Side-chain edits in a minibinder against a Chloroflexota STAS/SEC14 domain protein

The surface covered by the binder was a largely helical patch on a STAS/SEC14 domain-containing protein from Chloroflexota, where aliphatic and aromatic side chains lay among polar and charged ones. All structures and binding outcomes described here were computed by structure prediction, and none was measured experimentally.

Target sequence: MEWKIEYLADEKLLYIKTKGVLTKEEANSMLRDVVQAMGKYACQKQLVDHRDTVFELTILEYYERPDINKEIGMPYTWKIAMVFKELTENTRFMETVFRNRGYNFRQFDDIDEARAWVLGE

Starting sequence of the 69-residue minibinder: MDPIFLIKFIRYLVSKMTNTEKLRSALQQAEEVIEVVKKNEELSEEEREEALKMAEELEEYIKEKIAKQ

Predicted complex (target, then binder):
């Protein structure tokens, strides 16, 4: 599991590209890096590209994800677009769980749509 | 987060499962849901009782489905 974080200054957008198998511990580690980068650039918008990533989370781990993210430092002010190769029952469940916690979070299977949404008002 | 939504989602997935190992994993997670419901400080007494009943019914549903394998 690896990730690259790039700040796109012209768009004021943090771009995160992931590859490999995402476990609970890898998700925690990635988020710590994202929190640091969002703070460094005073950024409020992120595009998370998971098109080359397989999620290895249980249903409970999906359910608990927003609470864990809050503990790590994810504020409610972030606008998050997450892109998958394919939308599944699990990705839809995760989106619902984040939105029910009050996060401005949406999933996509098209990166151009995701970029347009996250950059919009 | 509403634990009733979690319970309903697990039941939905279980209704489509045919693999015994997946069903056993789902059963373990359903058993853990009872603790999730107990720890949720936002639930009213009525909501907690409803969620606990639903979690117990989910456990029995999964056990019955395993037994029919």
């Amino acid at each position: 599991m690896e990730w690259k974080i790039e700040y796109l200054a012209d768009e004021k957008l943090l771009y995160i590209k992931t590859k490999g198998v995402l476990t609970k511990e890898e998700a925690n580690s990635m988020l710590r890096d994202v929190v640091q980068a969002m703070g460094k650039y005073a950024c409020q918008k992120q595009l998370v590209d998971h098109r080359d990533t397989v999620f290895e989370l249980t249903i409970l781990e999906y359910y608990e994800r927003p609470d864990i993210n809050k503990e790590i430092g994810m504020p409610y002010t972030w606008k998050i677009a997450m892109v998958f190769k394919e939308l599944t029952e699990n990705t839809r469940f995760m989106e619902t769980v984040f939105r029910n916690r009050g996060y401005n979070f949406r999933q996509f299977d098209d990166i151009d749509e995701a970029r347009a949404w996250v950059l919009g008002e | 987060m509403d634990p009733i939504f979690l319970i309903k989602f697990i039941r939905y997935l279980v209704s489509k499962m045919t693999n015994t190992e997946k069903l056993r994993s789902a059963l373990q997670q359903a058993e853990e849901v009872i603790e999730v419901v107990k720890k949720n400080e936002e639930l009213s007494e009525e909501e907690r009782e409803e969620a606990l009943k639903m979690a117990e019914e989910l456990e029995e549903y999964i056990k019955e489905k395993i037994a029919k394998q």

At the start, the binder's first helix lay against target Ile59, Leu60, Tyr63, Glu89, Phe93 and Thr96, and its second helix met Ile59 and Leu60. Binder Met1 reached target Tyr63, Val97, Asn100 and Arg101. Each mutant was made from the best design so far, the current lead, and compared with it.

The F5L edit, in the first helix, improved predicted binding. Binder Phe5 had rested against target Phe93 and Thr96, whereas leucine kept only Phe93, and binder Leu13 gained contact with target Glu89. The smaller hydrophobic side chain may have let the helix settle more favorably. This mutant became the current lead.

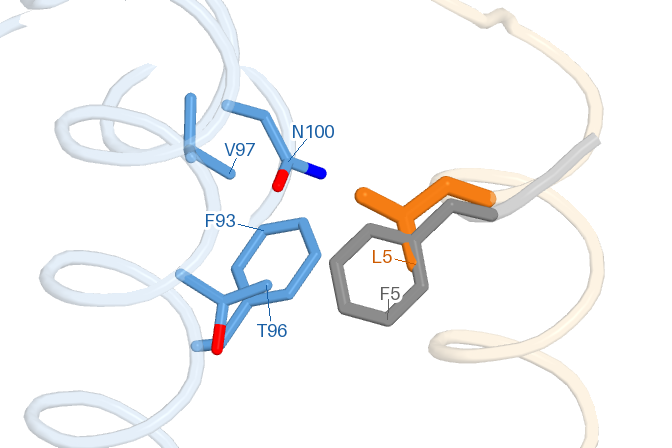
F5L, with the old side chain in gray, the new one in orange, and target Phe93, Thr96, Val97 and Asn100 in blue. Only one of the repeated predictions is pictured each time, with dashes for its possible hydrogen bonds; the text goes by what most predictions agree on, which may be fewer bonds.

With L6M at the next position, predicted binding was far weaker, and the edit was dropped. Binder Leu6 had nestled against target Leu60 and Tyr63, but the mutant could not be placed reliably on the target. Since methionine is also hydrophobic, the branched shape of leucine probably mattered.

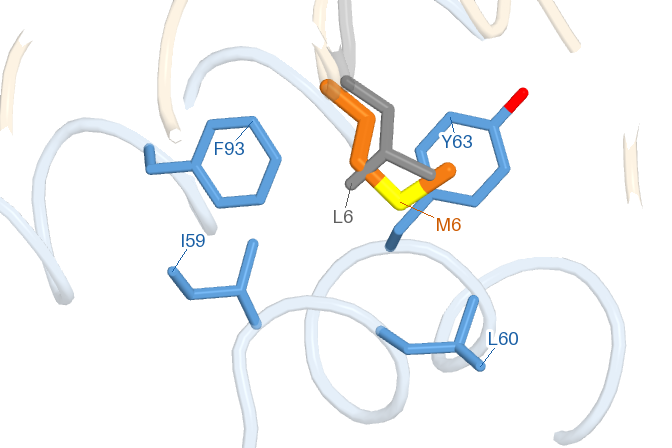
L6M beside target Ile59, Leu60, Tyr63 and Phe93.

The F9R mutant, edited a turn further along the helix, scored below the current lead. The ring of binder Phe9 had lain against target Ile59, Glu89 and Phe93, and arginine gave no dependable bound arrangement. A flexible, charged side chain was presumably a poor substitute on this mostly nonpolar surface.

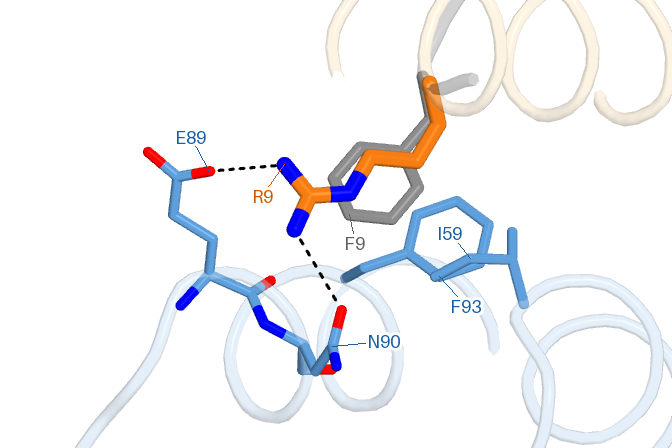
F9R with target Ile59, Glu89, Asn90 and Phe93.

When D2L and I10F in the first helix were combined with Q29N in the second, computed binding went down sharply. Binder Asp2 had only grazed target Tyr63, Ile10 had leaned on target Ile59, and Gln29 had touched target Thr58 while hydrogen bonding to the backbone of Ile59 and Leu60. The mutant's placement was uncertain. Phenylalanine may have been too bulky, or asparagine too short to reach the backbone, but no single edit could be blamed.

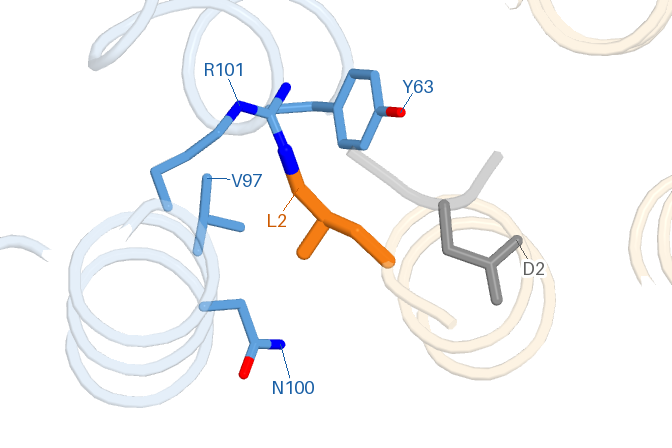
D2L near target Tyr63, Val97, Asn100 and Arg101.

The first-helix edits D2N, Y12R and K16F together reduced predicted binding. Binder Tyr12 had both packed against target Glu89 and hydrogen bonded to it, and arginine substituted a salt bridge. Asn2 stayed marginal to target Tyr63, Phe16 lost the lysine's faint contact with Glu89, and binder Leu5 picked up target Thr96. The salt bridge may not have repaid the loss of the ring, although the edits were not separated.

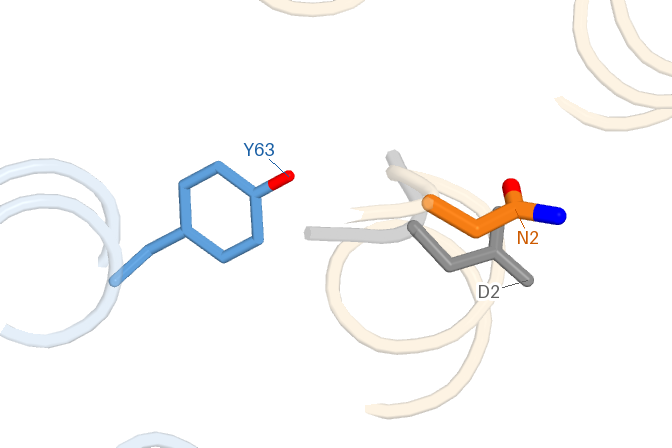
D2N alongside target Tyr63.

A mutant carrying L6E and Y12E in the first helix and V36K in the second scored far below the current lead. No trustworthy complex emerged. The edits put charge where binder Leu6 had met target Leu60 and Tyr63 and where Val36 had skimmed the same pair, and they turned the tyrosine partner of target Glu89 into an acid. Both charge burial and repulsion were plausible costs.

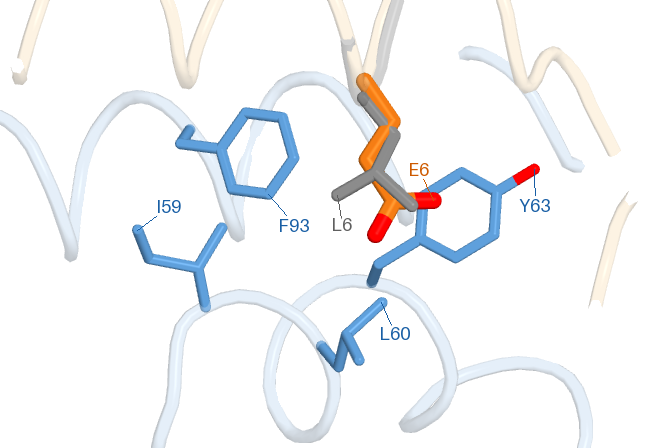
L6E laid onto the earlier design's pose, with target Ile59, Leu60, Tyr63 and Phe93.

With P3L and L13R in the first helix and E32K in the second, predicted binding was far stronger. Binder Leu3 packed against target Tyr63, which proline had hardly reached. Arg13 retained the leucine's contact with target Ile59 while forming a salt bridge to Glu89 and a hydrogen bond to Asn90. Lys32 lay on target Leu60 as the glutamate had, and binder Leu6 gained target Ile59. Arginine's aliphatic stem and charged tip seemed suited to a boundary between nonpolar and acidic surface, though its share of the gain was unknown. All three edits were carried forward.

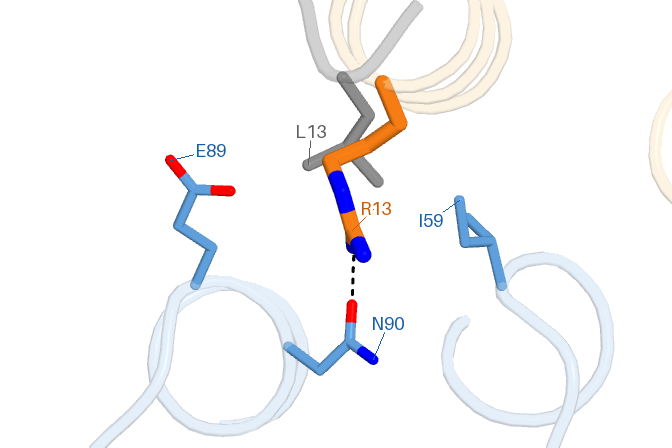
L13R with target Ile59, Glu89 and Asn90.

Pairing F9R with Q29E made the modelled interface deteriorate, and neither edit was kept. Binder Arg9 preserved the phenylalanine's packing partners and added a salt bridge to target Glu89 and a hydrogen bond to Asn90. However, binder Tyr12 lost its hold on Glu89, and Arg13 its salt bridge, suggesting competition for one carboxylate. Binder Glu29 kept the backbone hydrogen bonds and shifted its packing from target Thr58 to Leu60, which binder Val33 now also met.

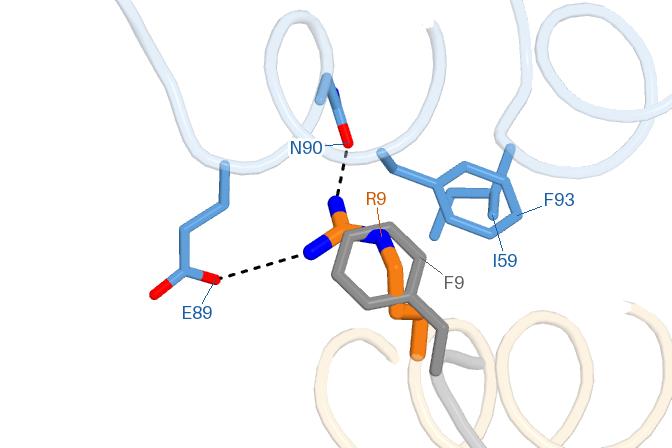
F9R among target Ile59, Glu89, Asn90 and Phe93.

The aromatic edits L3F and R13W greatly reduced predicted binding. Binder Phe3 still lay against target Tyr63, and Trp13 covered target Ile59, Glu89 and Asn90, keeping the hydrogen bond to Asn90. The salt bridge was gone, as were the hydrogen bond from binder Tyr12 to Glu89 and the contact of binder Leu6 with Ile59. The rings may have displaced their neighbors, compounding the loss of charge.

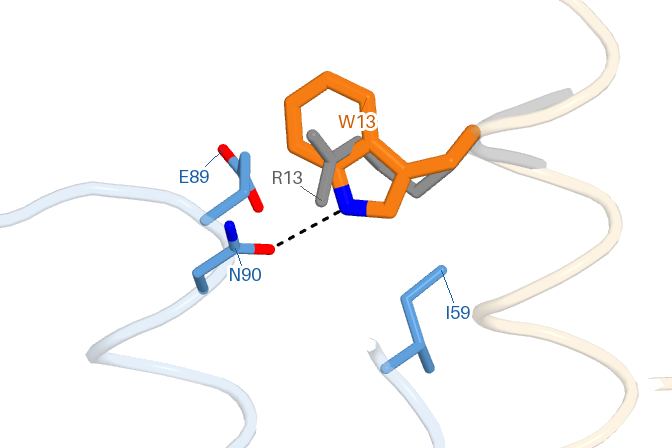
R13W beside target Ile59, Glu89 and Asn90.

For the mutant with D2S, L6D and Q29D, computed binding went down steeply. Its position on the target was unresolved. Binder Asp2 had been peripheral, but Leu6 had touched target Ile59, Leu60, Tyr63 and Phe93, a nonpolar setting likely to disfavor aspartate. Asp29 may also have fallen short of the target backbone that glutamine had reached.

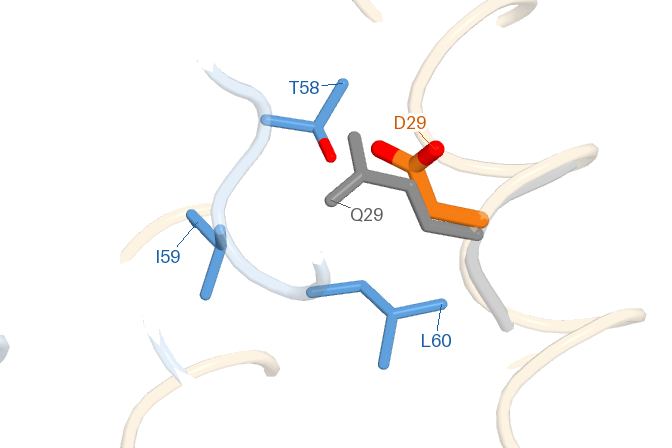
Q29D laid onto the earlier design's pose, with target Thr58, Ile59 and Leu60.

Combining M1N, at the binder's amino terminus, with Q29E improved predicted binding. By this stage Met1 had no persistent contact with the target, and neither did Asn1. Binder Glu29 stayed against target Thr58 but lost the hydrogen bonds to the backbone of Ile59 and Leu60. The contacts did not explain the gain. This mutant became the current lead.

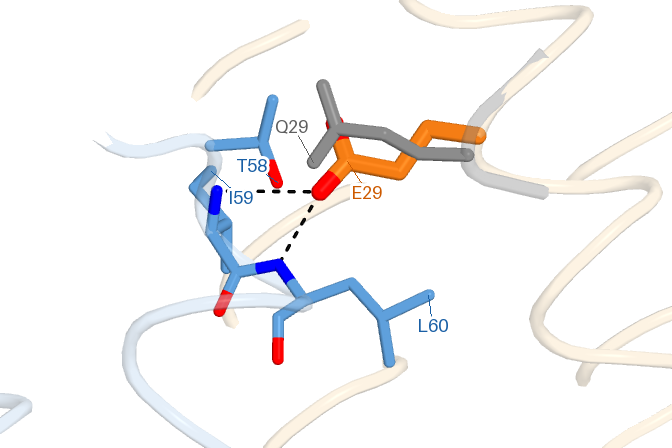
Q29E near target Thr58, Ile59 and Leu60.

The loop edit N40D left predicted binding essentially unchanged and was not retained. Neither binder Asn40 nor the aspartate engaged the target consistently, so the added charge probably had little to act on.

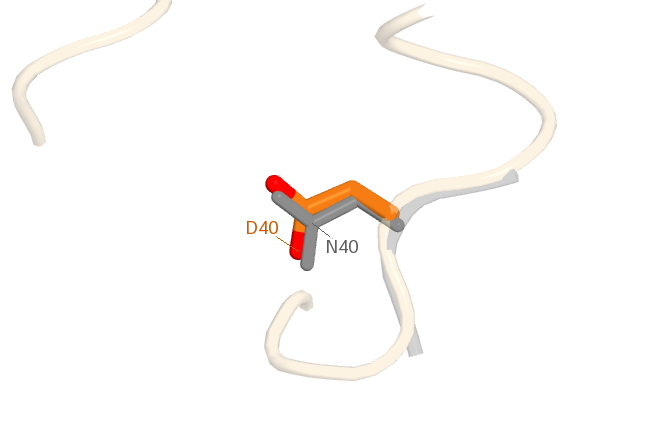
N40D, with no target residue near enough to be drawn.

With V33M in the second helix, the modelled interface deteriorated markedly. Both binder Val33 and the methionine only brushed target Leu60, so the contacts offered no explanation. The longer side chain might have disturbed the packing between the binder's own helices.

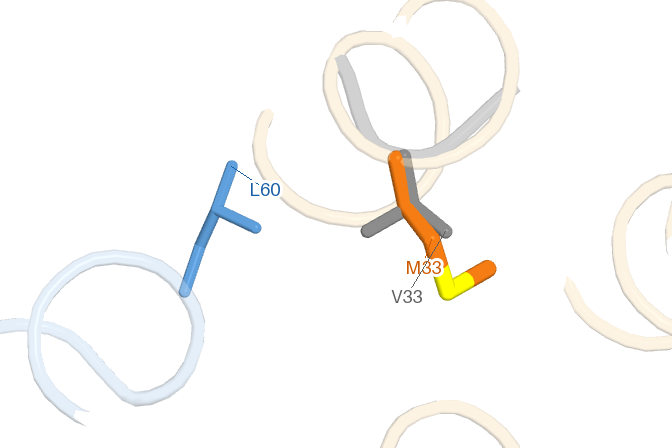
V33M next to target Leu60.

A mutant with the second-helix edits E21K and E29Q scored about level with the current lead, which stayed in place. Binder position 21 made no lasting target contact with either charge. Gln29 kept target Thr58, added packing against Leu60 and recovered the backbone hydrogen bonds to Ile59 and Leu60, yet the pair brought no net benefit.

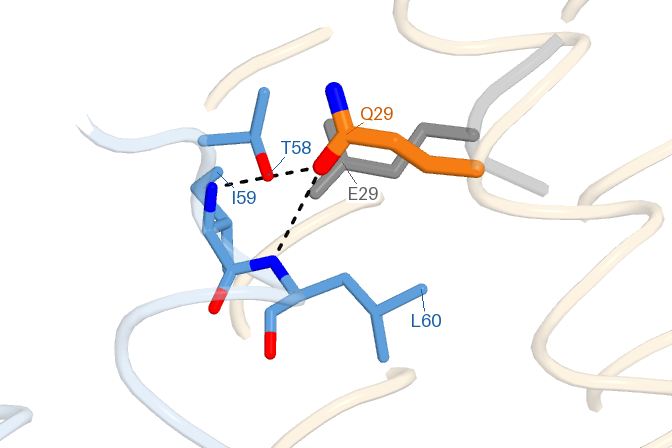
E29Q with target Thr58, Ile59 and Leu60.

Predicted binding was weaker after F9M and R13L in the first helix and E41K in a loop. Binder Met9 touched the same target residues as phenylalanine, and position 41 remained outside the interface. Leu13 kept target Ile59 but lacked the polar links to Glu89 and Asn90, and binder Tyr12 lost its hydrogen bond to Glu89. These losses may have outweighed a new contact between binder Val33 and target Leu60.

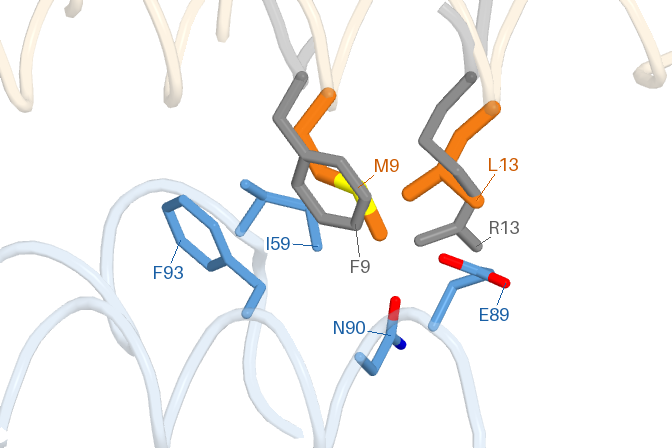
F9M and R13L with target Ile59, Glu89, Asn90 and Phe93.

When E29Q was paired with V36I, also in the second helix, computed binding went up. Binder Gln29 again added packing against target Leu60 and hydrogen bonds to the backbone of Ile59 and Leu60. Ile36, like valine, only skimmed target Leu60 and Glu64, while binder Leu6 lost target Ile59. Because E29Q had brought no gain alongside E21K, the larger isoleucine may have contributed, but neither edit was tested alone. Both were kept.

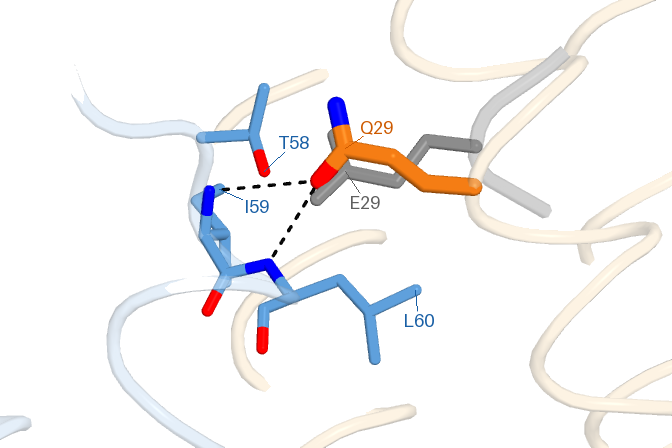
E29Q beside target Thr58, Ile59 and Leu60.

This mutant was the best design overall, with a confidently modelled interface and far stronger predicted binding than the start. It carried M1N, P3L, F5L, L13R, E32K and V36I.

Final sequence: NDLILLIKFIRYRVSKMTNTEKLRSALQQAEKVIEIVKKNEELSEEEREEALKMAEELEEYIKEKIAKQ

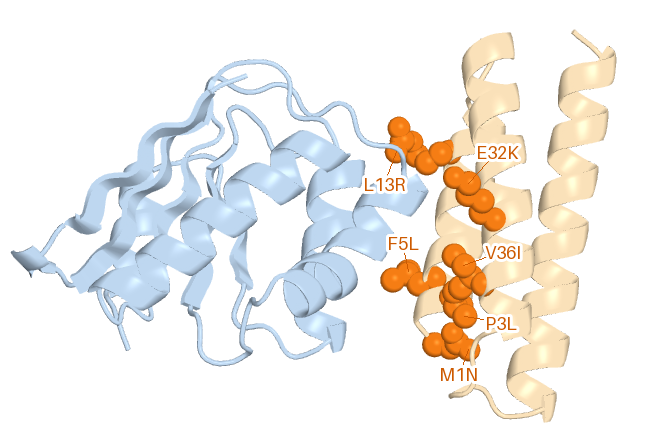
The final complex, with the target in pale blue, the binder in pale orange, and side chains that differ from the start as orange spheres.

The predictions favored a hydrophobic binder face over target Ile59, Leu60, Tyr63 and Phe93, supplied by Leu3, Leu5, Leu6, Phe9 and Ile10. Single edits supported leucine over phenylalanine at position 5, leucine over methionine at 6, and phenylalanine over arginine at 9. Combined edits pointed to binder Tyr12 and Arg13, which offered both packing and polar groups to the target surface around Glu89 and Asn90. In the final model, binder Asp2 also hydrogen bonded to target Asn100 and formed a salt bridge with Arg101, while binder Lys32 lay on target Leu60. Binder position 29 accepted glutamine or glutamate beside target Thr58, with glutamine reaching the target backbone more consistently.

The predictions disfavored methionine at binder position 33 and a second arginine competing for target Glu89 from position 9. With the caveat that these came in combined edits, they also went against acids at position 6, replacement of Tyr12 or Arg13, added aromatic bulk at positions 3, 10 and 13, and shorter side chains at position 29.